# Mutations in a minibinder against ribonuclease H

The target is ribonuclease H from the Bacteroidota/Chlorobiota group.

Target sequence: MGDKLEAYTDGTSLGNPGPGAFSIILIYERAPIVLSRAFRKTTNNRMELMAVVETLNFCKNNNIKYVKIYTDSQLVAKAINEGWLERWNRNGWKTSAKQNVMNIDLWKQFLHYRNFVQPEILWVPGHSGNTYNEKADKIAKQKAKEDAIEIDYGFEQEHISFFD

Starting binder sequence: QSFSDKEKQQFAEYFIEDYLEKNPNVTKEQLAEFLTKNFGPLFADPSFVDLLLAFVFAEEKTDEAAKEFSQAMLSQIKKVRKEQQ

Predicted starting complex, target first:
């Protein structure tokens, strides 16, 4: 039971990097559930991806094995649907210009959760009307303005330099 | 929303890598056409397109060549961003 969970996700930041948030609107058995978290310093792409990762975390914790996830992030949708994650995992998470792929921590969390939950990632264009993705965007923007206190450790630790 | 210059760089690199993997026999002309259609402002400068093509089709990609390409890509992204402001 619970086979038809749909999640509408969005992530945003008020600077890049800067205060940011993600939101998830879960449609399960007619009742929407809203999940949202804000962070004091993060990026837009981290919030877009974190929304997807946290949807899978929710599914795992509630024994939901399948979820449709709607995102307006082309990066997230293409990386998951077009084999980019598998390529990065094989090649040590490097680009052809020999730079580290960004947000490896979140991508690895996604790959971990995919062992428990089968996601179907669906790309939707932004600004396409009164959709749940537009509602998720508004929630994330407000959350980032009001509640950006939490630390995005994956971002802030990666950008702490221990010199010398 | 807005991507940082480095994010724009990596996104472009991911798309190019994906295109090359799916089109292993692509010519320089075909790649240049793909770049212009999908990343128009970034690849509007023929000099920059030629530099990218030289790197992509190089027989050996040394660490130094990769660093030079990465710096050139970031510089071009910054230039385009400034022109759009």
């Amino acid at each position: 039971m619970g086979d038809k969970l749909e999640a509408y996700t969005d992530g945003t930041s008020l600077g890049n990097p800067g205060p940011g948030a993600f939101s998830i609107i879960l449609i399960y058995e007619r009742a929407p559930i809203v999940l949202s978290r804000a962070f004091r310093k993060t990026t837009n792409n981290r919030m877009e991806l974190m929304a997807v990762v946290e949807t899978l975390n929710f599914c795992k914790n509630n024994n939901i094995k399948y979820v449709k996830i709607y995102t307006d992030s082309q990066l997230v949708a293409k990386a998951i649907n077009e084999g980019w994650l598998e390529r990065w995992n094989r090649n040590g998470w490097k680009t052809s210009a020999k730079q580290n792929v960004m947000n490896i921590d979140l991508w690895k969390q996604f790959l971990h959760y995919r062992n428990f939950v089968q996601p179907e990632i669906l790309w939707v264009p932004g600004h396409s009307g009164n959709t749940y993705n537009e509602k998720a965007d508004k929630i994330a923007k407000q959350k980032a303005k009001e509640d950006a206190i939490e630390i995005d450790y994956g971002f802030e630790q990666e950008h702490i330099s221990f010199f010398d | 929303q807005s991507f940082s210059d480095k994010e724009k760089q990596q996104f472009a690199e991911y798309f190019i890598e994906d295109y090359l993997e799916k089109n292993p026999n692509v010519t320089k002309e075909q790649l240049a056409e793909f770049l212009t259609k999908n990343f128009g402002p970034l690849f509007a400068d023929p000099s920059f397109v030629d530099l990218l093509l030289a790197f992509v089709f190089a027989e050996e990609k040394t660490d130094e060549a990769a660093k030079e390409f990465s710096q050139a890509m970031l510089s071009q992204i910054k230039k385009v961003r400034k022109e759009q402001q």

All structures and binding effects here are model predictions, and experiments might show otherwise.

## 1. Q1Y+D63E

With Q1Y+D63E, the complex is predicted to form far less readily than with the starting design. Originally, the binder's terminal Q1 grazes target N44, and D63 in helix 4 forms a salt bridge with target K98. Glutamate keeps the charge but adds length. The candidate cannot be placed reliably, so its contacts offer no explanation, and the starting design remains the running best.

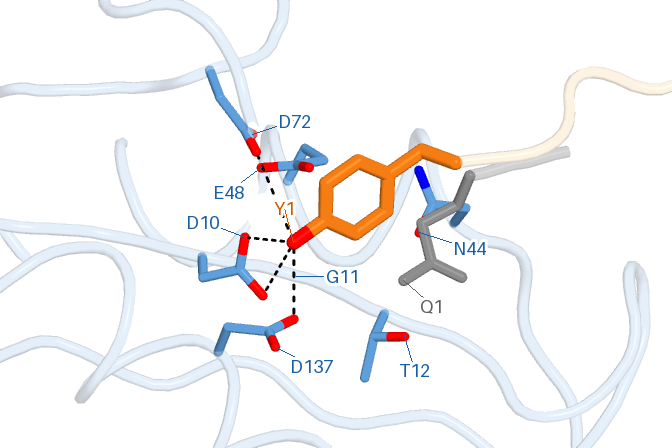
Q1Y, with the old side chain gray, the new one orange, and target residues including N44 and E48 blue. Each close-up shows one of several predicted models, with close polar atoms joined by dashes; a bond that most other predictions lack is treated as absent in the text.

## 2. S2N+F15M

The binder carrying S2N+F15M outperforms the running best in predicted binding. Loop position 2 keeps its backbone hydrogen bond to target N16. In helix 1, M15 rests against target K78 and W84, which F15 only brushed. Flexible methionine may fit this surface better, although its effect is not isolated. Both mutations are carried forward.

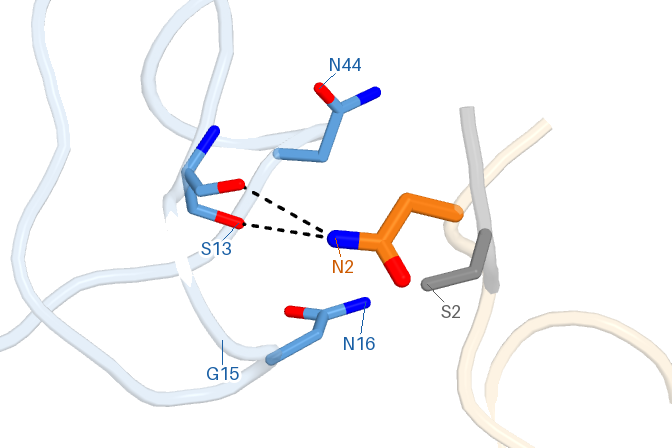
S2N beside target S13, G15, N16 and N44.

## 3. E13D+D63W

Judged against the running best, E13D+D63W confers greatly diminished binding in the model. Beforehand, E13 in helix 1 lightly contacts target T95 and A97, while D63 pairs with target K98. Aspartate shortens the former side chain and tryptophan removes the latter's charge. Either could matter, but no dependable pose emerges, and neither is kept.

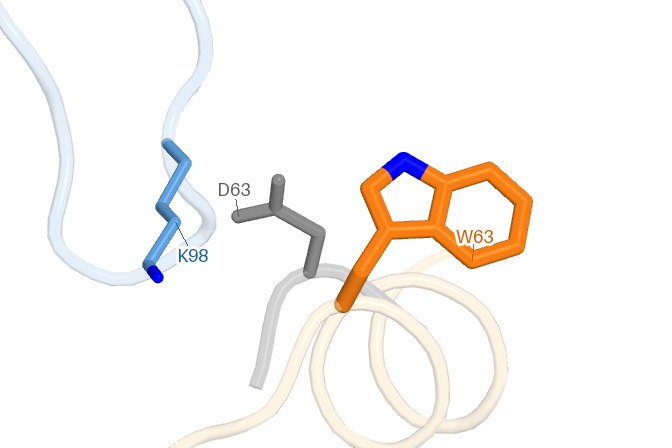
D63W overlaid on the earlier design's pose, with target K98.

## 4. F11I+E21I

Relative to the running best, F11I+E21I is expected to be highly detrimental to binding. In helix 1, F11 lies against target Q74, L75 and W84, whereas the smaller I11 only skims N45 and L75. Binder I21 replaces salt bridges to target R87 and R90 with simple packing against R87. Binder E17 also loses its hydrogen bonds to target S96, and D63 its bridge to target K98, suggesting a widely disturbed interface. The candidate is discarded.

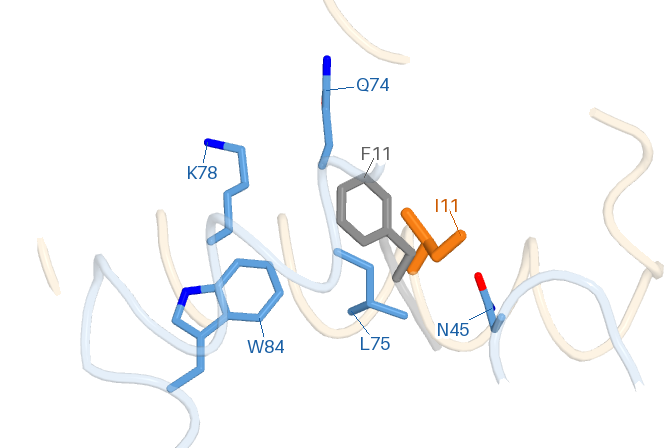
F11I among target N45, Q74, L75, K78 and W84.

## 5. E17R+D63P

Under E17R+D63P, predicted affinity falls far below that of the running best. E17 in helix 1 had hydrogen-bonded to the side chain and backbone of target S96, and arginine is poorly suited to accepting such bonds. Proline cannot form the bridge to target K98 and may distort helix 4. These remain inferences, since the binding geometry is uncertain. The pair is dropped.

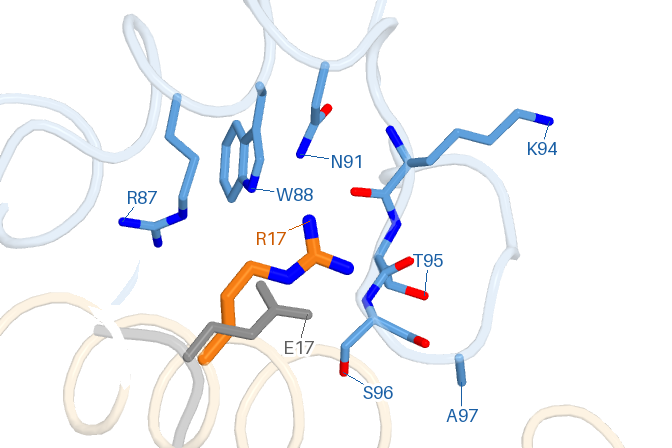
E17R overlaid on the earlier pose, near target R87, T95 and S96.

## 6. F3Y+E17R

When F3Y+E17R is introduced into the running best, the modelled complex is much weaker. Tyrosine adds a hydroxyl to the loop residue that packed against target N45, and arginine again replaces the partner of target S96. No reliable pose results even with binder D63 intact, which casts suspicion on E17R without clearing F3Y. Neither is retained.

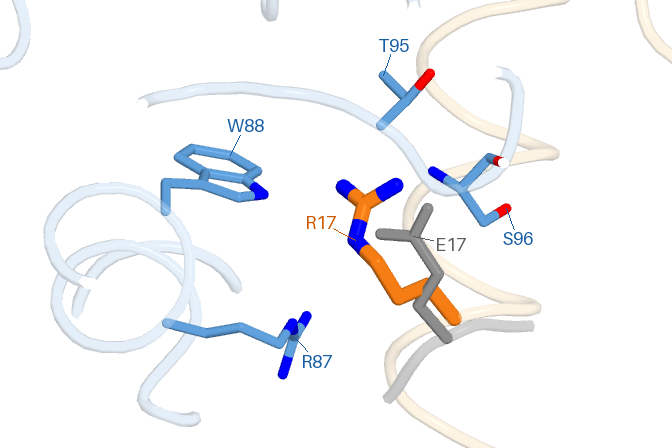
E17R superimposed on the earlier pose, with target R87, W88, T95 and S96.

## 7. E7Q+E17L

With E7Q+E17L, the complex is computed to form far less readily than with the running best. E7 in helix 1 had hydrogen-bonded to target N16 and N45 and packed against N45 and M102. Glutamine removes its charge, while the leucine side chain cannot hydrogen-bond to target S96. Lost polar anchoring is plausible, but the new contacts cannot be established. The running best stands.

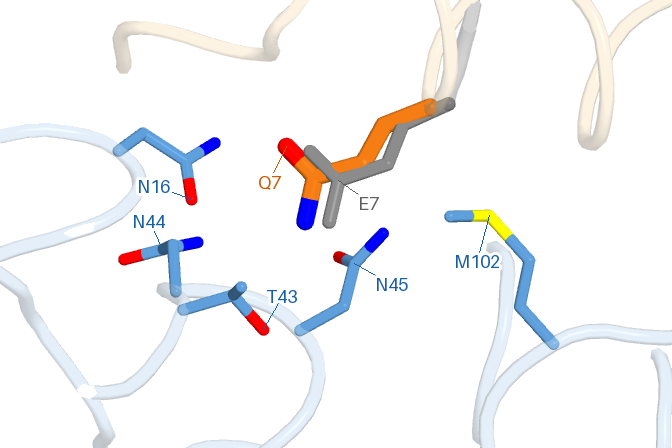
E7Q overlaid on the earlier pose, near target N16, N45 and M102.

## 8. M15E+D63Q

The binder carrying M15E+D63Q falls far short of the running best in predicted binding. E15 still packs against target W84 and turns methionine's contact with target K78 into a salt bridge. However, Q63 makes no lasting contact in place of the bridge to target K98. Binder K61 loses its backbone hydrogen bond to K98, and binder A66 and E7 stop packing against target A97 and N45, respectively. The new bridge apparently cannot offset these losses, and both mutations are dropped.

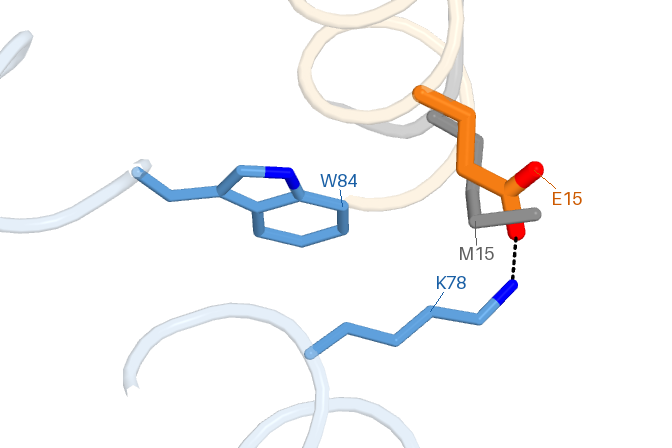
M15E beside target K78 and W84.

## 9. K6M+K22R

Judged against the running best, K6M+K22R confers essentially no change in predicted binding. In helix 1, K6 grazes target Q99 and M102, and M6 only M102. R22 reduces the salt bridge with target E82 to a marginal contact. New contacts may compensate, from binder Q1 to target E48 and from binder N2 and F3 to target N44. The pair is not adopted.

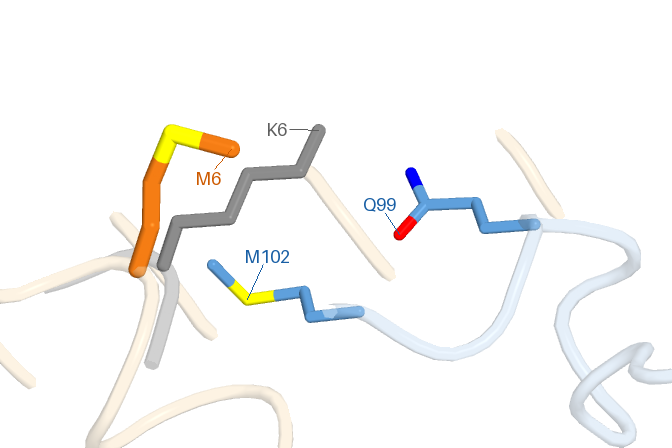
K6M beside target Q99 and M102.

## 10. F3L+V56F

Relative to the running best, F3L+V56F is expected to benefit binding. L3 gives up phenylalanine's packing against target N45 and only brushes N16 and N45. In helix 3, F56 reaches target S96, whereas V56 had no persistent contact. Binder K22 also gains a hydrogen bond to the backbone of target E82. The larger side chain at 56 may usefully extend the interface, but the effects are not separated. Both mutations join the running best.

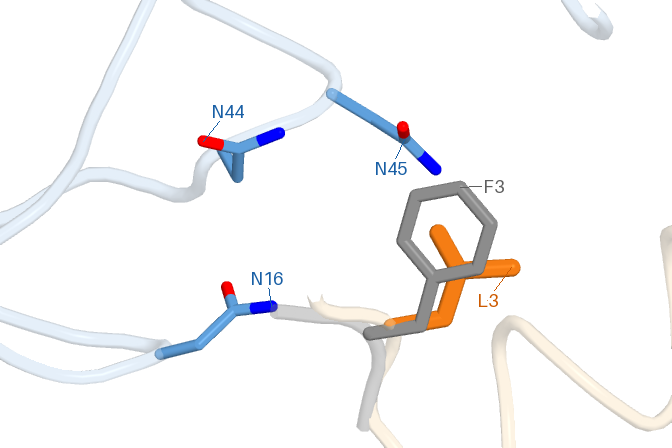
F3L near target N16, N44 and N45.

## 11. Y14R+E17M

Under Y14R+E17M, computed affinity drops sharply from that of the running best. Y14 in helix 1 had nestled against target L75, W84, W88 and V101 and hydrogen-bonded to the M102 backbone. Charged arginine probably suits this hydrophobic patch poorly, and methionine cannot reproduce glutamate's bonds to target S96. The candidate has no trustworthy pose and is set aside.

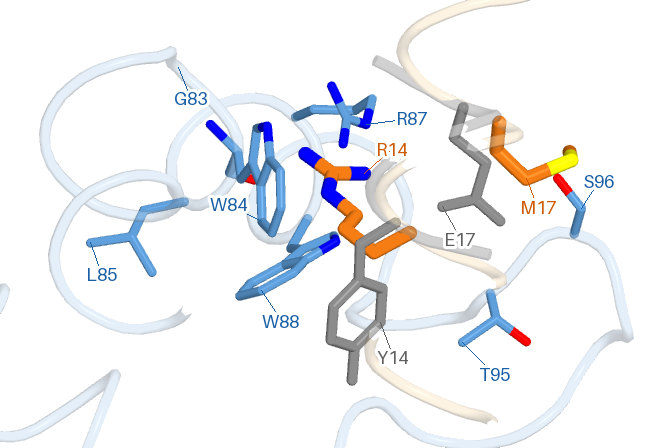
Y14R+E17M overlaid on the earlier pose, near target W84, R87, W88 and S96.

## 12. L3E+E17Y

When L3E+E17Y is introduced, the predicted complex is about as tight as that of the running best. E3 exchanges light contact with target N16 and N45 for packing against P17 and M102. Y17 leaves target S96 to lie against R87, while binder E13 takes over the hydrogen bonds to S96 and packs against T95. This handover may explain why replacing E17 is tolerated here, even though binder N2 loses its bond to target N16 and binder E21 its bridges to target R87 and R90. The running best is unchanged.

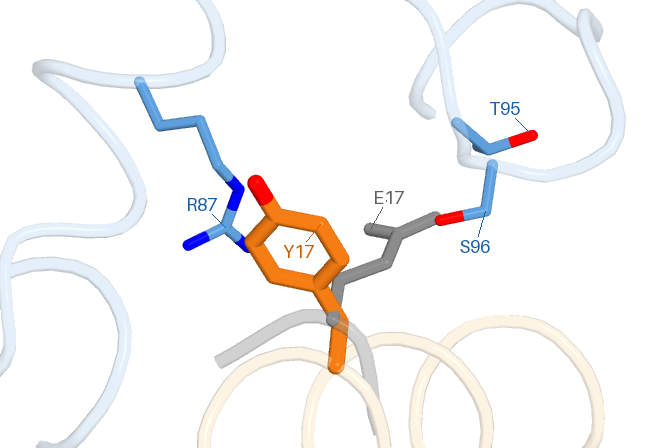
E17Y with target R87, T95 and S96.

## 13. Q10D+F11E

With Q10D+F11E, the complex is predicted to form less readily than with the running best. Q10 in helix 1 packs against target T95 and hydrogen-bonds to the backbone of N100 and M102, whereas the shorter D10 scarcely reaches M102. Binder E11 keeps contact with target L75 and bonds to N45, but gives up the ring's packing against Q74, K78 and W84. Despite some new contacts near the binder's N-terminus, these losses appear to dominate, along with broken salt bridges to target R90 and E82. Neither mutation is kept.

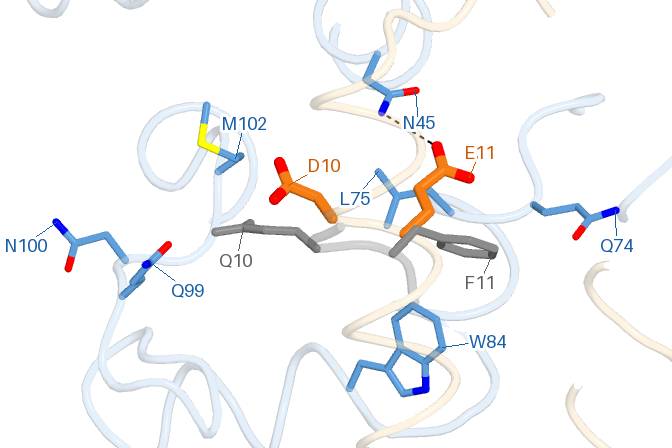
Q10D+F11E near target N45, L75, W84, N100 and M102.

## 14. Y14F+S70A

The binder carrying Y14F+S70A surpasses the running best in modelled binding. F14 loses the hydrogen bond to target M102 but keeps the packing against L75, W84, W88 and V101 and adds T95. In helix 4, A70 trades a hydrogen bond to target Q99 for faint contact with A97 and Q99. Binder F69 now packs against target S96, while E17 loosens its hold there. Better nonpolar fit may outweigh the lost bonds, though neither mutation can be credited alone. Both are carried forward.

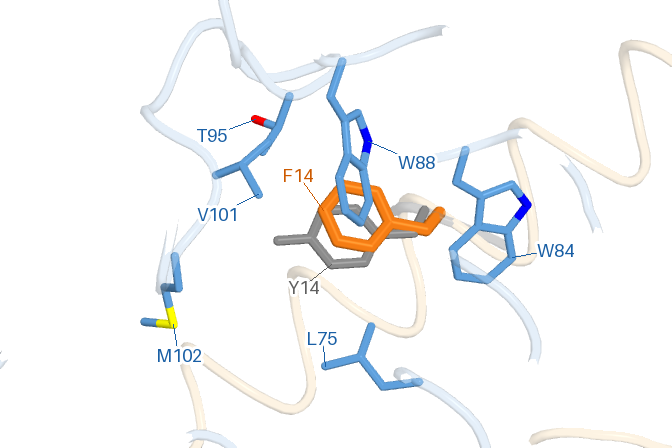
Y14F among target L75, W84, W88, T95, V101 and M102.

## 15. F69L+Q71D

Judged against the running best, F69L+Q71D leaves predicted binding about the same. In helix 4, leucine packs against target S96 and A97 as phenylalanine did, suggesting that the ring is dispensable. Neither Q71 nor D71 consistently meets the target. The mutations are not adopted.

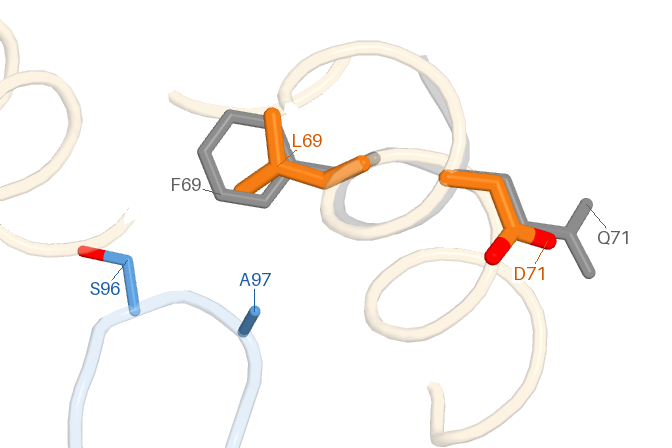
F69L+Q71D beside target S96 and A97.

## The best design and what the target favors

The overall best is candidate 14, which carries S2N+F3L+Y14F+F15M+V56F+S70A. It is predicted to bind far better than the starting design, through a confidently modelled interface.

Final binder sequence: QNLSDKEKQQFAEFMIEDYLEKNPNVTKEQLAEFLTKNFGPLFADPSFVDLLLAFFFAEEKTDEAAKEFAQAMLSQIKKVRKEQQ

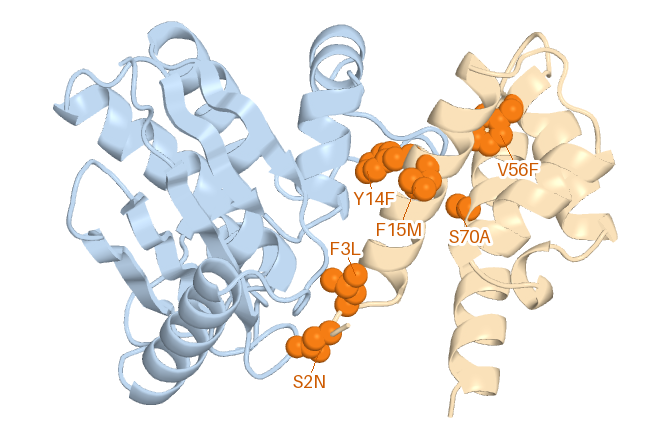
The whole final complex, with the target pale blue, the binder pale orange, and side chains that differ from the start as orange spheres.

The predictions favor a nonpolar center on binder helix 1, with phenylalanine at 11 and 14 and methionine at 15, together covering target L75, K78, W84, W88 and V101. Polar side chains flank it: binder E7 hydrogen-bonds to target N16, Q10 to the backbone of target N100 and M102, and D18 to target W84. Binder E21 and K22 form salt bridges with target R87 and E82, although each bridge is lost in a candidate that fares about as well.

At the target loop spanning T95 to K98, the predictions favor a glutamate bonded to S96, normally binder E17, and aspartate at binder position 63 paired with K98. Nonpolar binder residues F55, F56, A66 and F69 pack along this loop. Leucine also appears acceptable at 69, and positions 3, 6 and 71 allow some variation.

The predictions argue against shrinking F11 or placing charge at 11 or 14, replacing E17 without another hydrogen-bond partner for target S96, and replacing D63, even with glutamate. Because every mutation is tested alongside another, these preferences for individual positions remain inferences.